Nanobody variants against a Clostridium ComFB family protein

The nanobody covered a surface formed by two helices and their adjoining loops on the late competence development ComFB family protein from Clostridium. Leucines, a valine and a tyrosine gave this surface a hydrophobic character, with polar and charged residues alongside them. All structures and outcomes here were computed rather than measured, so every effect on binding is a prediction.

Target sequence: MSREFLNYSEVIVKNLLDKLLLSYSDICKCEKCKADMMALSLNYVKPRYVVSEKGQLYTKAQTEINHGEMVVITSSVLRAIEVVSANPRHD

Starting nanobody, numbered sequentially rather than by an antibody scheme: EVQLVESGGGLVQPGGSLTLSCAASGFTVSTNFMAWYRQAPGKKRELVAFIFIDDNTNYMDSVKGRFTISRDNAKNSVYLQMNSLRAEDTAVYYCAAAMNKRKPLSWGQGTLVTVSS

Modelled complex:
Amino acid sequence: MSREFLNYSEVIVKNLLDKLLLSYSDICKCEKCKADMMALSLNYVKPRYVVSEKGQLYTKAQTEINHGEMVVITSSVLRAIEVVSANPRHD
Amino acid sequence: EVQLVESGGGLVQPGGSLTLSCAASGFTVSTNFMAWYRQAPGKKRELVAFIFIDDNTNYMDSVKGRFTISRDNAKNSVYLQMNSLRAEDTAVYYCAAAMNKRKPLSWGQGTLVTVSS
Repeated sequence: MSREFLNYSEVIVKNLLDKLLLSYSDICKCEKCKADMMALSLNYVKPRYVVSEKGQLYTKAQTEINHGEMVVITSSVLRAIEVVSANPRHD
Repeated sequence: EVQLVESGGGLVQPGGSLTLSCAASGFTVSTNFMAWYRQAPGKKRELVAFIFIDDNTNYMDSVKGRFTISRDNAKNSVYLQMNSLRAEDTAVYYCAAAMNKRKPLSWGQGTLVTVSS
């Protein structure tokens, strides 16, 4: 209904993290560690704020991510997994 | 034991082509995130291309349209086809896999690609 802002990079990073974590065992995947991985990743990823109407993401130009950007984002997520899994901070 | 063995590097002129191969053992390439990295002298290792378990592929901007990552599940191998090579592509190329045991990524020994007139 109302216009909302969201950072589309959070959507991208969440999807990447979930896909990458499927390849790992022996690391902590609790919600706190995932949140730490998300936060650390997003500090190295360009924000991509978009405006939503009707709760939908709305322009191709606002949500289009090219291959080079995906490589940079994926690199950041991989680094975040390494950092957090080496020193988990679940309370 | 997990091993990744890169091959196919060499000296090539600008505009030329090479195919890099990565033979994997100790795990199945079809069920893992697989990637190619490269490291030029004096520079940090950088992610060049990757392929997810669903075959979704991505490439750094400077190689998109020139490089293609693929895998052959029957040979348990990953490839990087490199076309229209440029001097800035000169680097040691490493095959990498997301591993579950010790590190986020396991690495091969690398294969040198030199693009020179």

At the start, the binder's Phe33 in CDR1, Leu47 in the framework, and Phe50 and Phe52 in CDR2 lay against the helices, while CDR3 reached target Tyr24 and Glu82. Binder Asp54 formed a salt bridge with target Lys19. Each mutant carried one or two substitutions in the binder and was compared with the running best from which it was made.

The first mutant was Asn100→Val in CDR3, where the asparagine grazed target Asp26. It was neither a better nor a poorer predicted binder and was not kept. Valine rested against target Ser25 and Asp26, but these polar loop residues probably offered a hydrophobic side chain little.

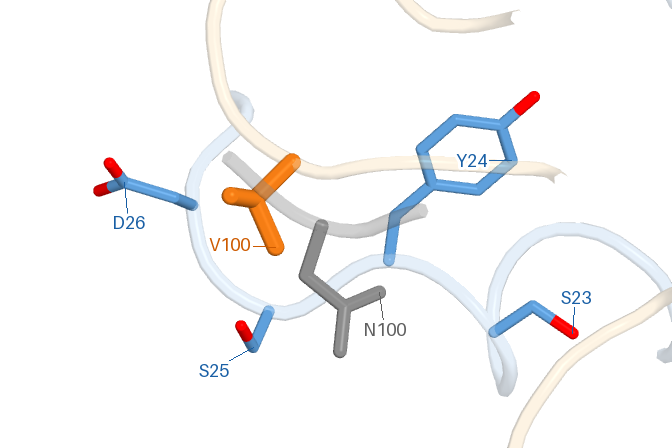
Asn100→Val near target Ser23, Tyr24, Ser25 and Asp26, with the old side chain gray, the new one orange and target residues blue. In every panel, a dashed line is a polar contact in that particular model; only those that persist from model to model count as bonds in the text.

Phe33→Arg replaced the CDR1 ring that sat against target Leu20, Thr74 and Leu78. The result was a poorer predicted binder, and phenylalanine stayed. Arginine could not be placed reliably in the model, though a long, charged side chain plausibly suited these leucines badly.

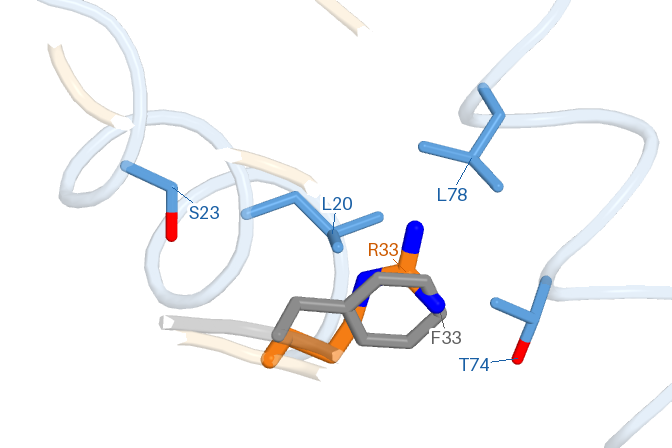
Phe33→Arg with target Leu20, Ser23, Thr74 and Leu78.

In CDR2, Tyr59→Phe removed the hydroxyl from a residue whose backbone hydrogen-bonded to that of target Gly68. This gave a comparable predicted binder, which was set aside. Phenylalanine only skimmed target His67, Gly68 and Val71, suggesting that neither the hydroxyl nor that bond contributed much.

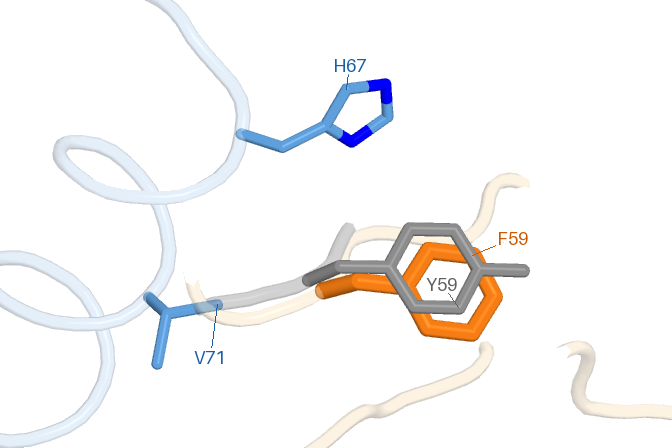
Tyr59→Phe beside target His67 and Val71.

Thr57→Ala shortened a CDR2 residue that hydrogen-bonded through its backbone to target His67. As a predicted binder, the mutant was about level with the start, which remained the running best. Alanine made the same bond, so the threonine side chain appeared dispensable.

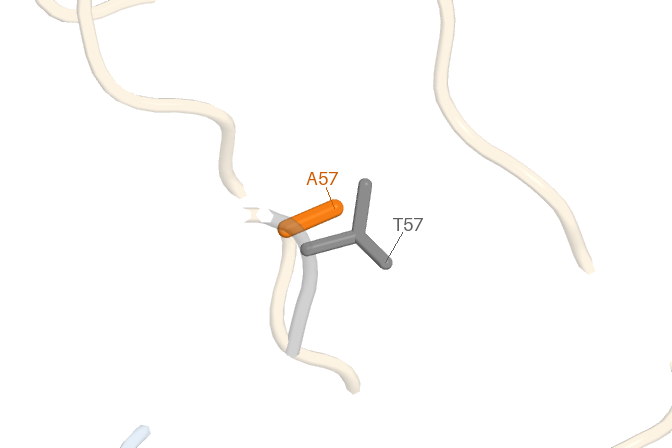
Thr57→Ala, with no target residue close enough to be drawn.

Tyr59→Leu and Ala98→Thr came together. The tyrosine had made the backbone bond to target Gly68, and the CDR3 alanine had leaned on target Tyr24. The pair yielded a similar predicted binder and was not retained. Leucine made only glancing contacts and binder Lys64 left target His67, while threonine still met Tyr24, where there was apparently room for it.

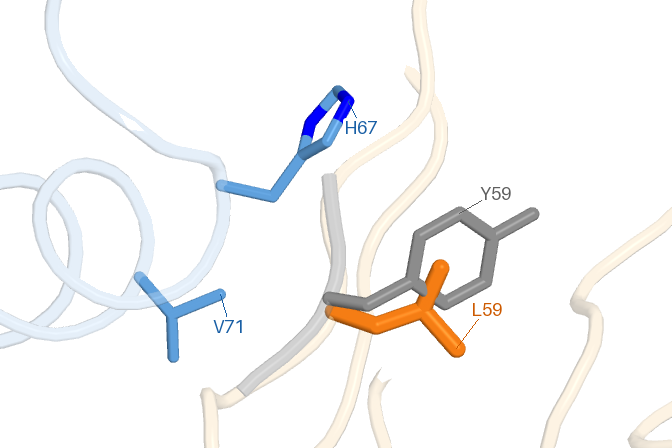
Tyr59→Leu, one of the paired substitutions, with target His67 and Val71.

Phe33→His was combined with Pro104→Ala in CDR3. The phenylalanine had contacted target Leu20, Thr74 and Leu78; the proline had touched target Tyr24 and Glu82, with a backbone hydrogen bond to Tyr24. This mutant was a far better predicted binder and became the running best.

His33 hydrogen-bonded to the backbone of target Lys19 and Leu20 and nestled against both and Ser23. Ala104 kept the Tyr24 bond and the Glu82 contact. Elsewhere, binder Asn32 and Ile53 met target Ser23, binder Phe50 traded target Val71 for Leu20, and binder Leu47 lost target Ser75. Histidine may have helped as a flat ring that can also form hydrogen bonds, and removing proline may have let CDR3 settle differently, but neither substitution was tested alone.

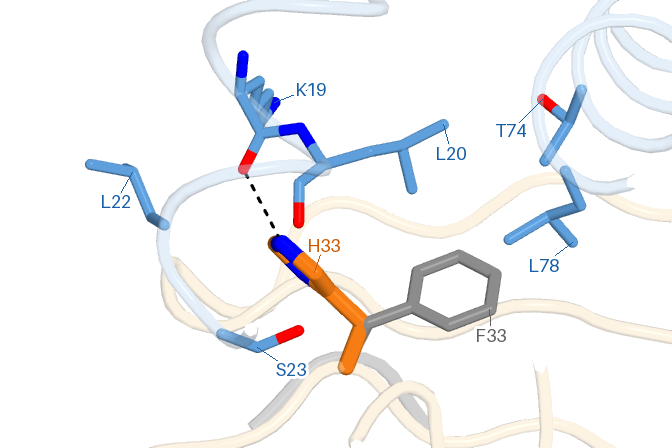
Phe33→His among target Lys19, Leu20, Leu22, Ser23, Thr74 and Leu78.

On this new background, Lys103→Arg changed a CDR3 residue in marginal contact with target Glu82. An essentially equivalent predicted binder resulted, and lysine stayed. Arginine's contact was just as marginal, so exchanging one positive group for another probably altered little.

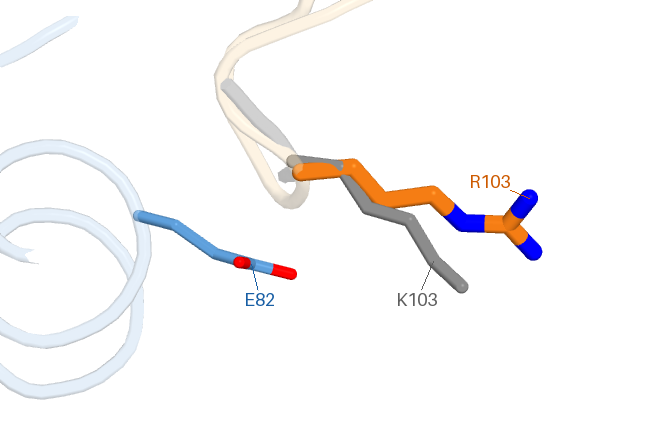
Lys103→Arg near target Glu82.

Lys103→His replaced the same lysine at the fringe of target Glu82. The mutant was no better or poorer as a predicted binder and was not adopted. Histidine did hydrogen-bond to Glu82, but a bond at the rim may have done little more than replace one with water.

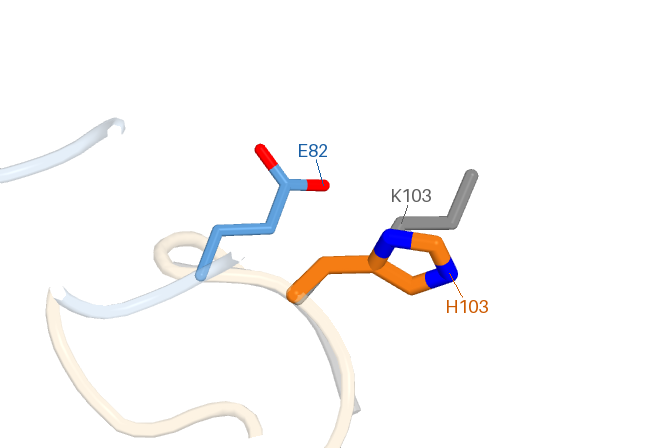
Lys103→His near target Glu82.

The next mutant joined Tyr59→Phe with Ala98→Ser. In the running best, the tyrosine's backbone bonded to target Gly68, while the alanine lay against target Tyr24 and made a backbone hydrogen bond to target Ser23. Together the substitutions made a poorer predicted binder, and both were dropped. Those contacts survived, serine added a hydrogen bond to Ser23, and binder Phe50 reached target Leu78, although binder Asn32 lost Ser23. Since Tyr59→Phe had been neutral earlier, the cost may have come from burying a serine hydroxyl beside Tyr24, but that substitution was never isolated.

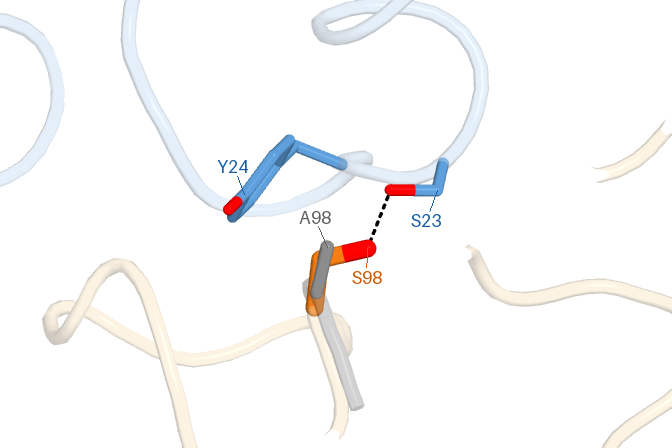
Ala98→Ser, one of the paired substitutions, with target Ser23 and Tyr24.

Asp54→Tyr exchanged the CDR2 residue that formed the salt bridge with target Lys19. It produced a far poorer predicted binder, so aspartate was retained. Tyrosine merely brushed target Leu22, while binder Phe50 gained contact with target Leu78. The likeliest cause was the lost charge pair, which a neutral ring could not replace.

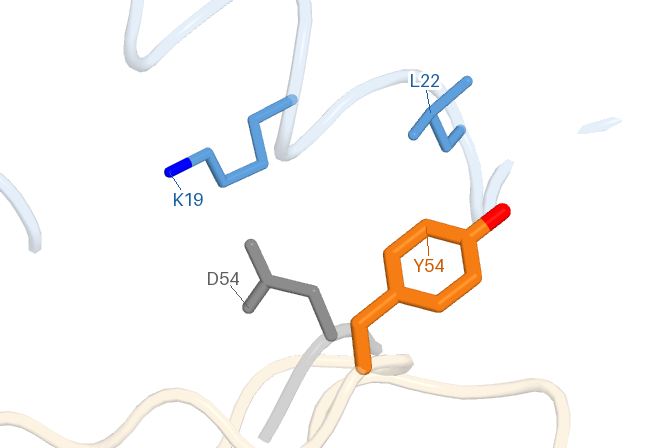
Asp54→Tyr with target Lys19 and Leu22.

Tyr59→Leu was then made alone, again at the backbone link to target Gly68. It roughly matched the running best as a predicted binder and was not carried forward. Leucine preserved the link, while contacts from binder Asn32 to target Ser23 and from binder Lys64 to target His67 disappeared, seemingly at little cost.

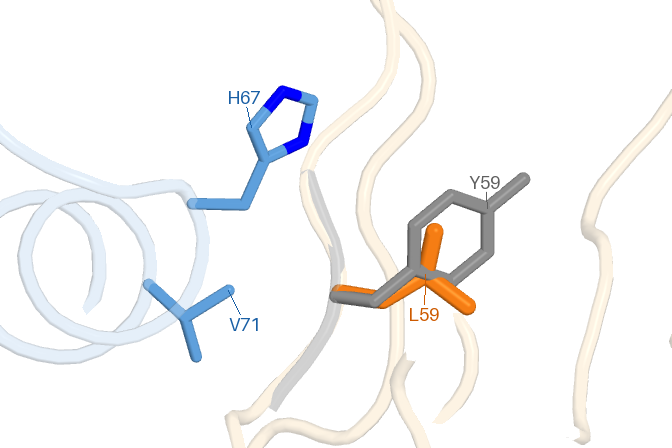
Tyr59→Leu beside target His67 and Val71.

In CDR1, Asn32→His altered a residue resting on target Ser23. A better predicted binder emerged and took over as the running best. His32 itself hardly reached Ser23, but its neighbor His33 gained a backbone hydrogen bond to that serine. The benefit may therefore have been indirect, arising from how the loop sat on the helix.

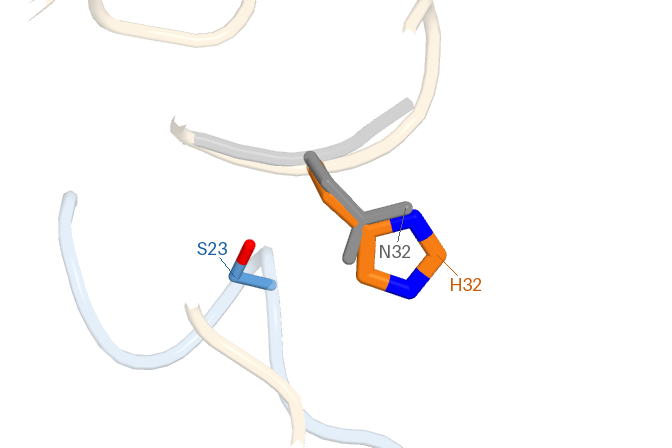
Asn32→His next to target Ser23.

His33→Asn was paired with Met99→Phe in CDR3. The histidine had both hydrogen-bonded to and pressed against target Lys19, Leu20 and Ser23, whereas the methionine had lightly touched target Ser23 and Tyr24. This was a far poorer predicted binder, and it was discarded. Asn33 kept the bond to the Leu20 backbone and still lay against Leu20 and Ser23, but lost Lys19 and the bond to Ser23. Phe99 grazed Tyr24, and binder Lys101 lost a backbone hydrogen bond to target Ser85. The thinner network at position 33 was a plausible cause, though the bulky phenylalanine could also have disturbed CDR3.

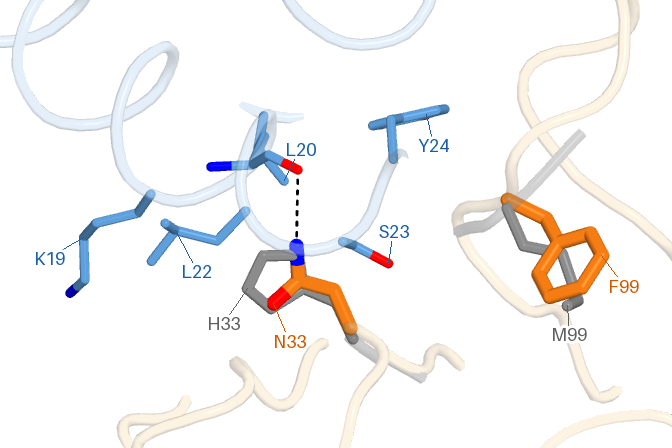
His33→Asn and Met99→Phe with target Lys19, Leu20, Leu22, Ser23 and Tyr24.

Asn100→Gly removed a CDR3 side chain at a position that now made faint contact with target Tyr24. The mutant proved a better predicted binder and became the running best. Glycine only skimmed target Tyr24, Asp26 and Ile27. However, binder Arg102 now lay against target Ala86 and hydrogen-bonded to its backbone, and binder Ala104 reached target Ile81, while binder Lys101 gave up its bond to target Ser85. Glycine's flexibility probably allowed a fit that asparagine, and the earlier valine, did not.

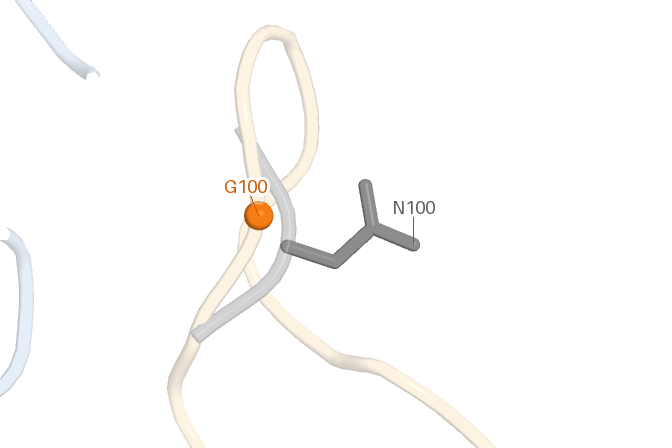
Asn100→Gly, with no target residue close enough to be drawn.

Tyr59→Ser replaced a residue whose backbone by now bonded to both target His67 and Gly68. The outcome was a comparable predicted binder, leaving the running best unchanged. Serine had only light contact with target His67, Gly68 and Val71, and binder Lys64 left His67, so the aromatic ring seemed unnecessary.

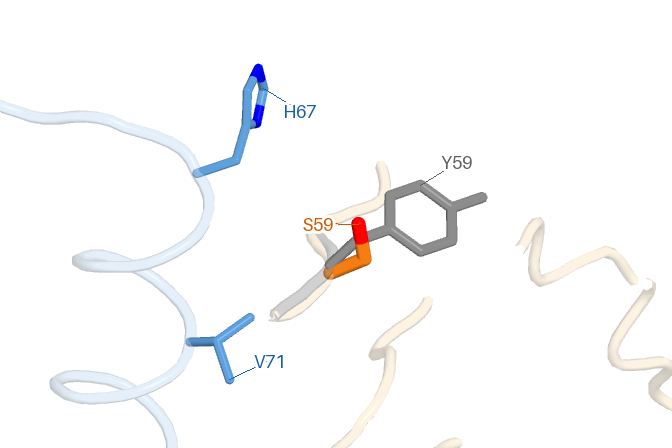
Tyr59→Ser beside target His67 and Val71.

Asn56→Asp put a negative charge at a CDR2 position that had scarcely touched target Lys19. As a predicted binder it was about equal to the running best and was not kept. Aspartate formed a salt bridge with Lys19, while binder Tyr59 lost its backbone bond to target His67. With binder Asp54 already paired to that lysine, a second acid may have had little to add.

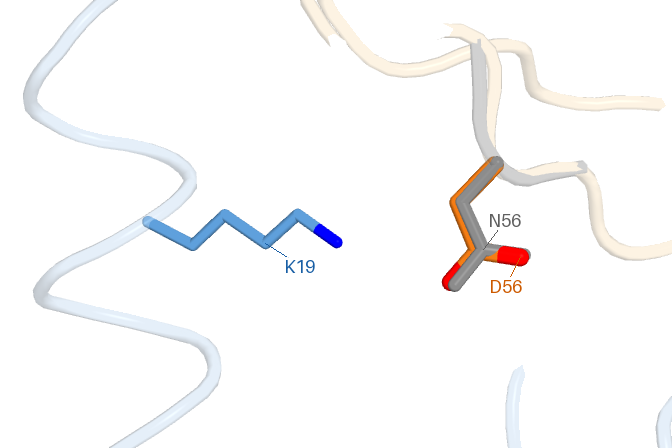
Asn56→Asp near target Lys19.

Tyr59→His changed the ring on the residue bonded through its backbone to target His67 and Gly68. Neither a better nor a poorer predicted binder resulted, and tyrosine stayed. Histidine brushed target His67, Gly68 and Val71; binder Asn58 and Lys64 lost their contacts with His67, and binder Leu47 regained target Ser75. This edge of the interface appeared to tolerate rearrangement.

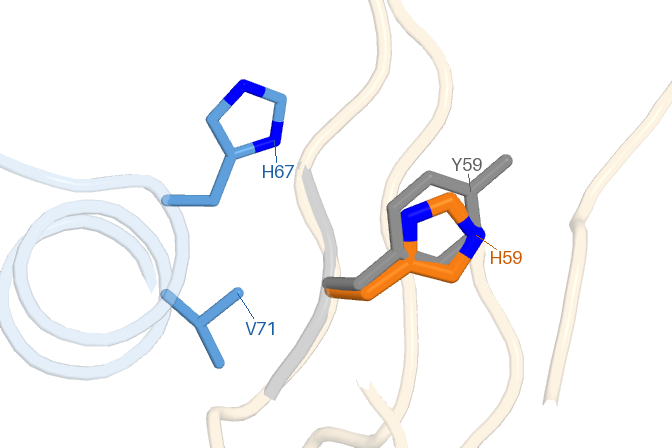
Tyr59→His beside target His67 and Val71.

The best design overall carried Asn32→His, Phe33→His, Asn100→Gly and Pro104→Ala. It was a far better predicted binder than the start, and its interface was modeled with confidence.

Final sequence: EVQLVESGGGLVQPGGSLTLSCAASGFTVSTHHMAWYRQAPGKKRELVAFIFIDDNTNYMDSVKGRFTISRDNAKNSVYLQMNSLRAEDTAVYYCAAAMGKRKALSWGQGTLVTVSS

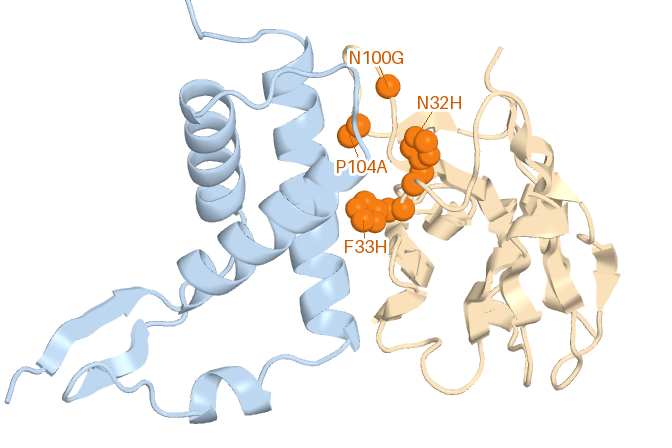
The whole final complex, with the target pale blue, the binder pale orange and the side chains that differ from the start as orange spheres.

The predictions favored a binder that combined hydrophobic cover with well-placed polar groups around target Lys19 to Tyr24. That meant histidine at binder position 33 to hydrogen-bond to the helix backbone, histidine beside it at 32, and aspartate at 54 to pair with Lys19. Binder Leu47, Phe50, Phe52 and Ile53 supplied the hydrophobic cover, although they were never varied. In CDR3, the favored design had small residues: alanine at 98 against target Tyr24, glycine at 100, and alanine at 104, introduced together with His33, against target Leu78, Ile81 and Glu82.

The predictions disfavored arginine at 33, tyrosine in place of the acid at 54, and the combinations of Asn33 with Phe99 and Phe59 with Ser98. Single substitutions at binder positions 56, 57, 59 and 103 made little predicted difference, even when they added a hydrogen bond or a salt bridge.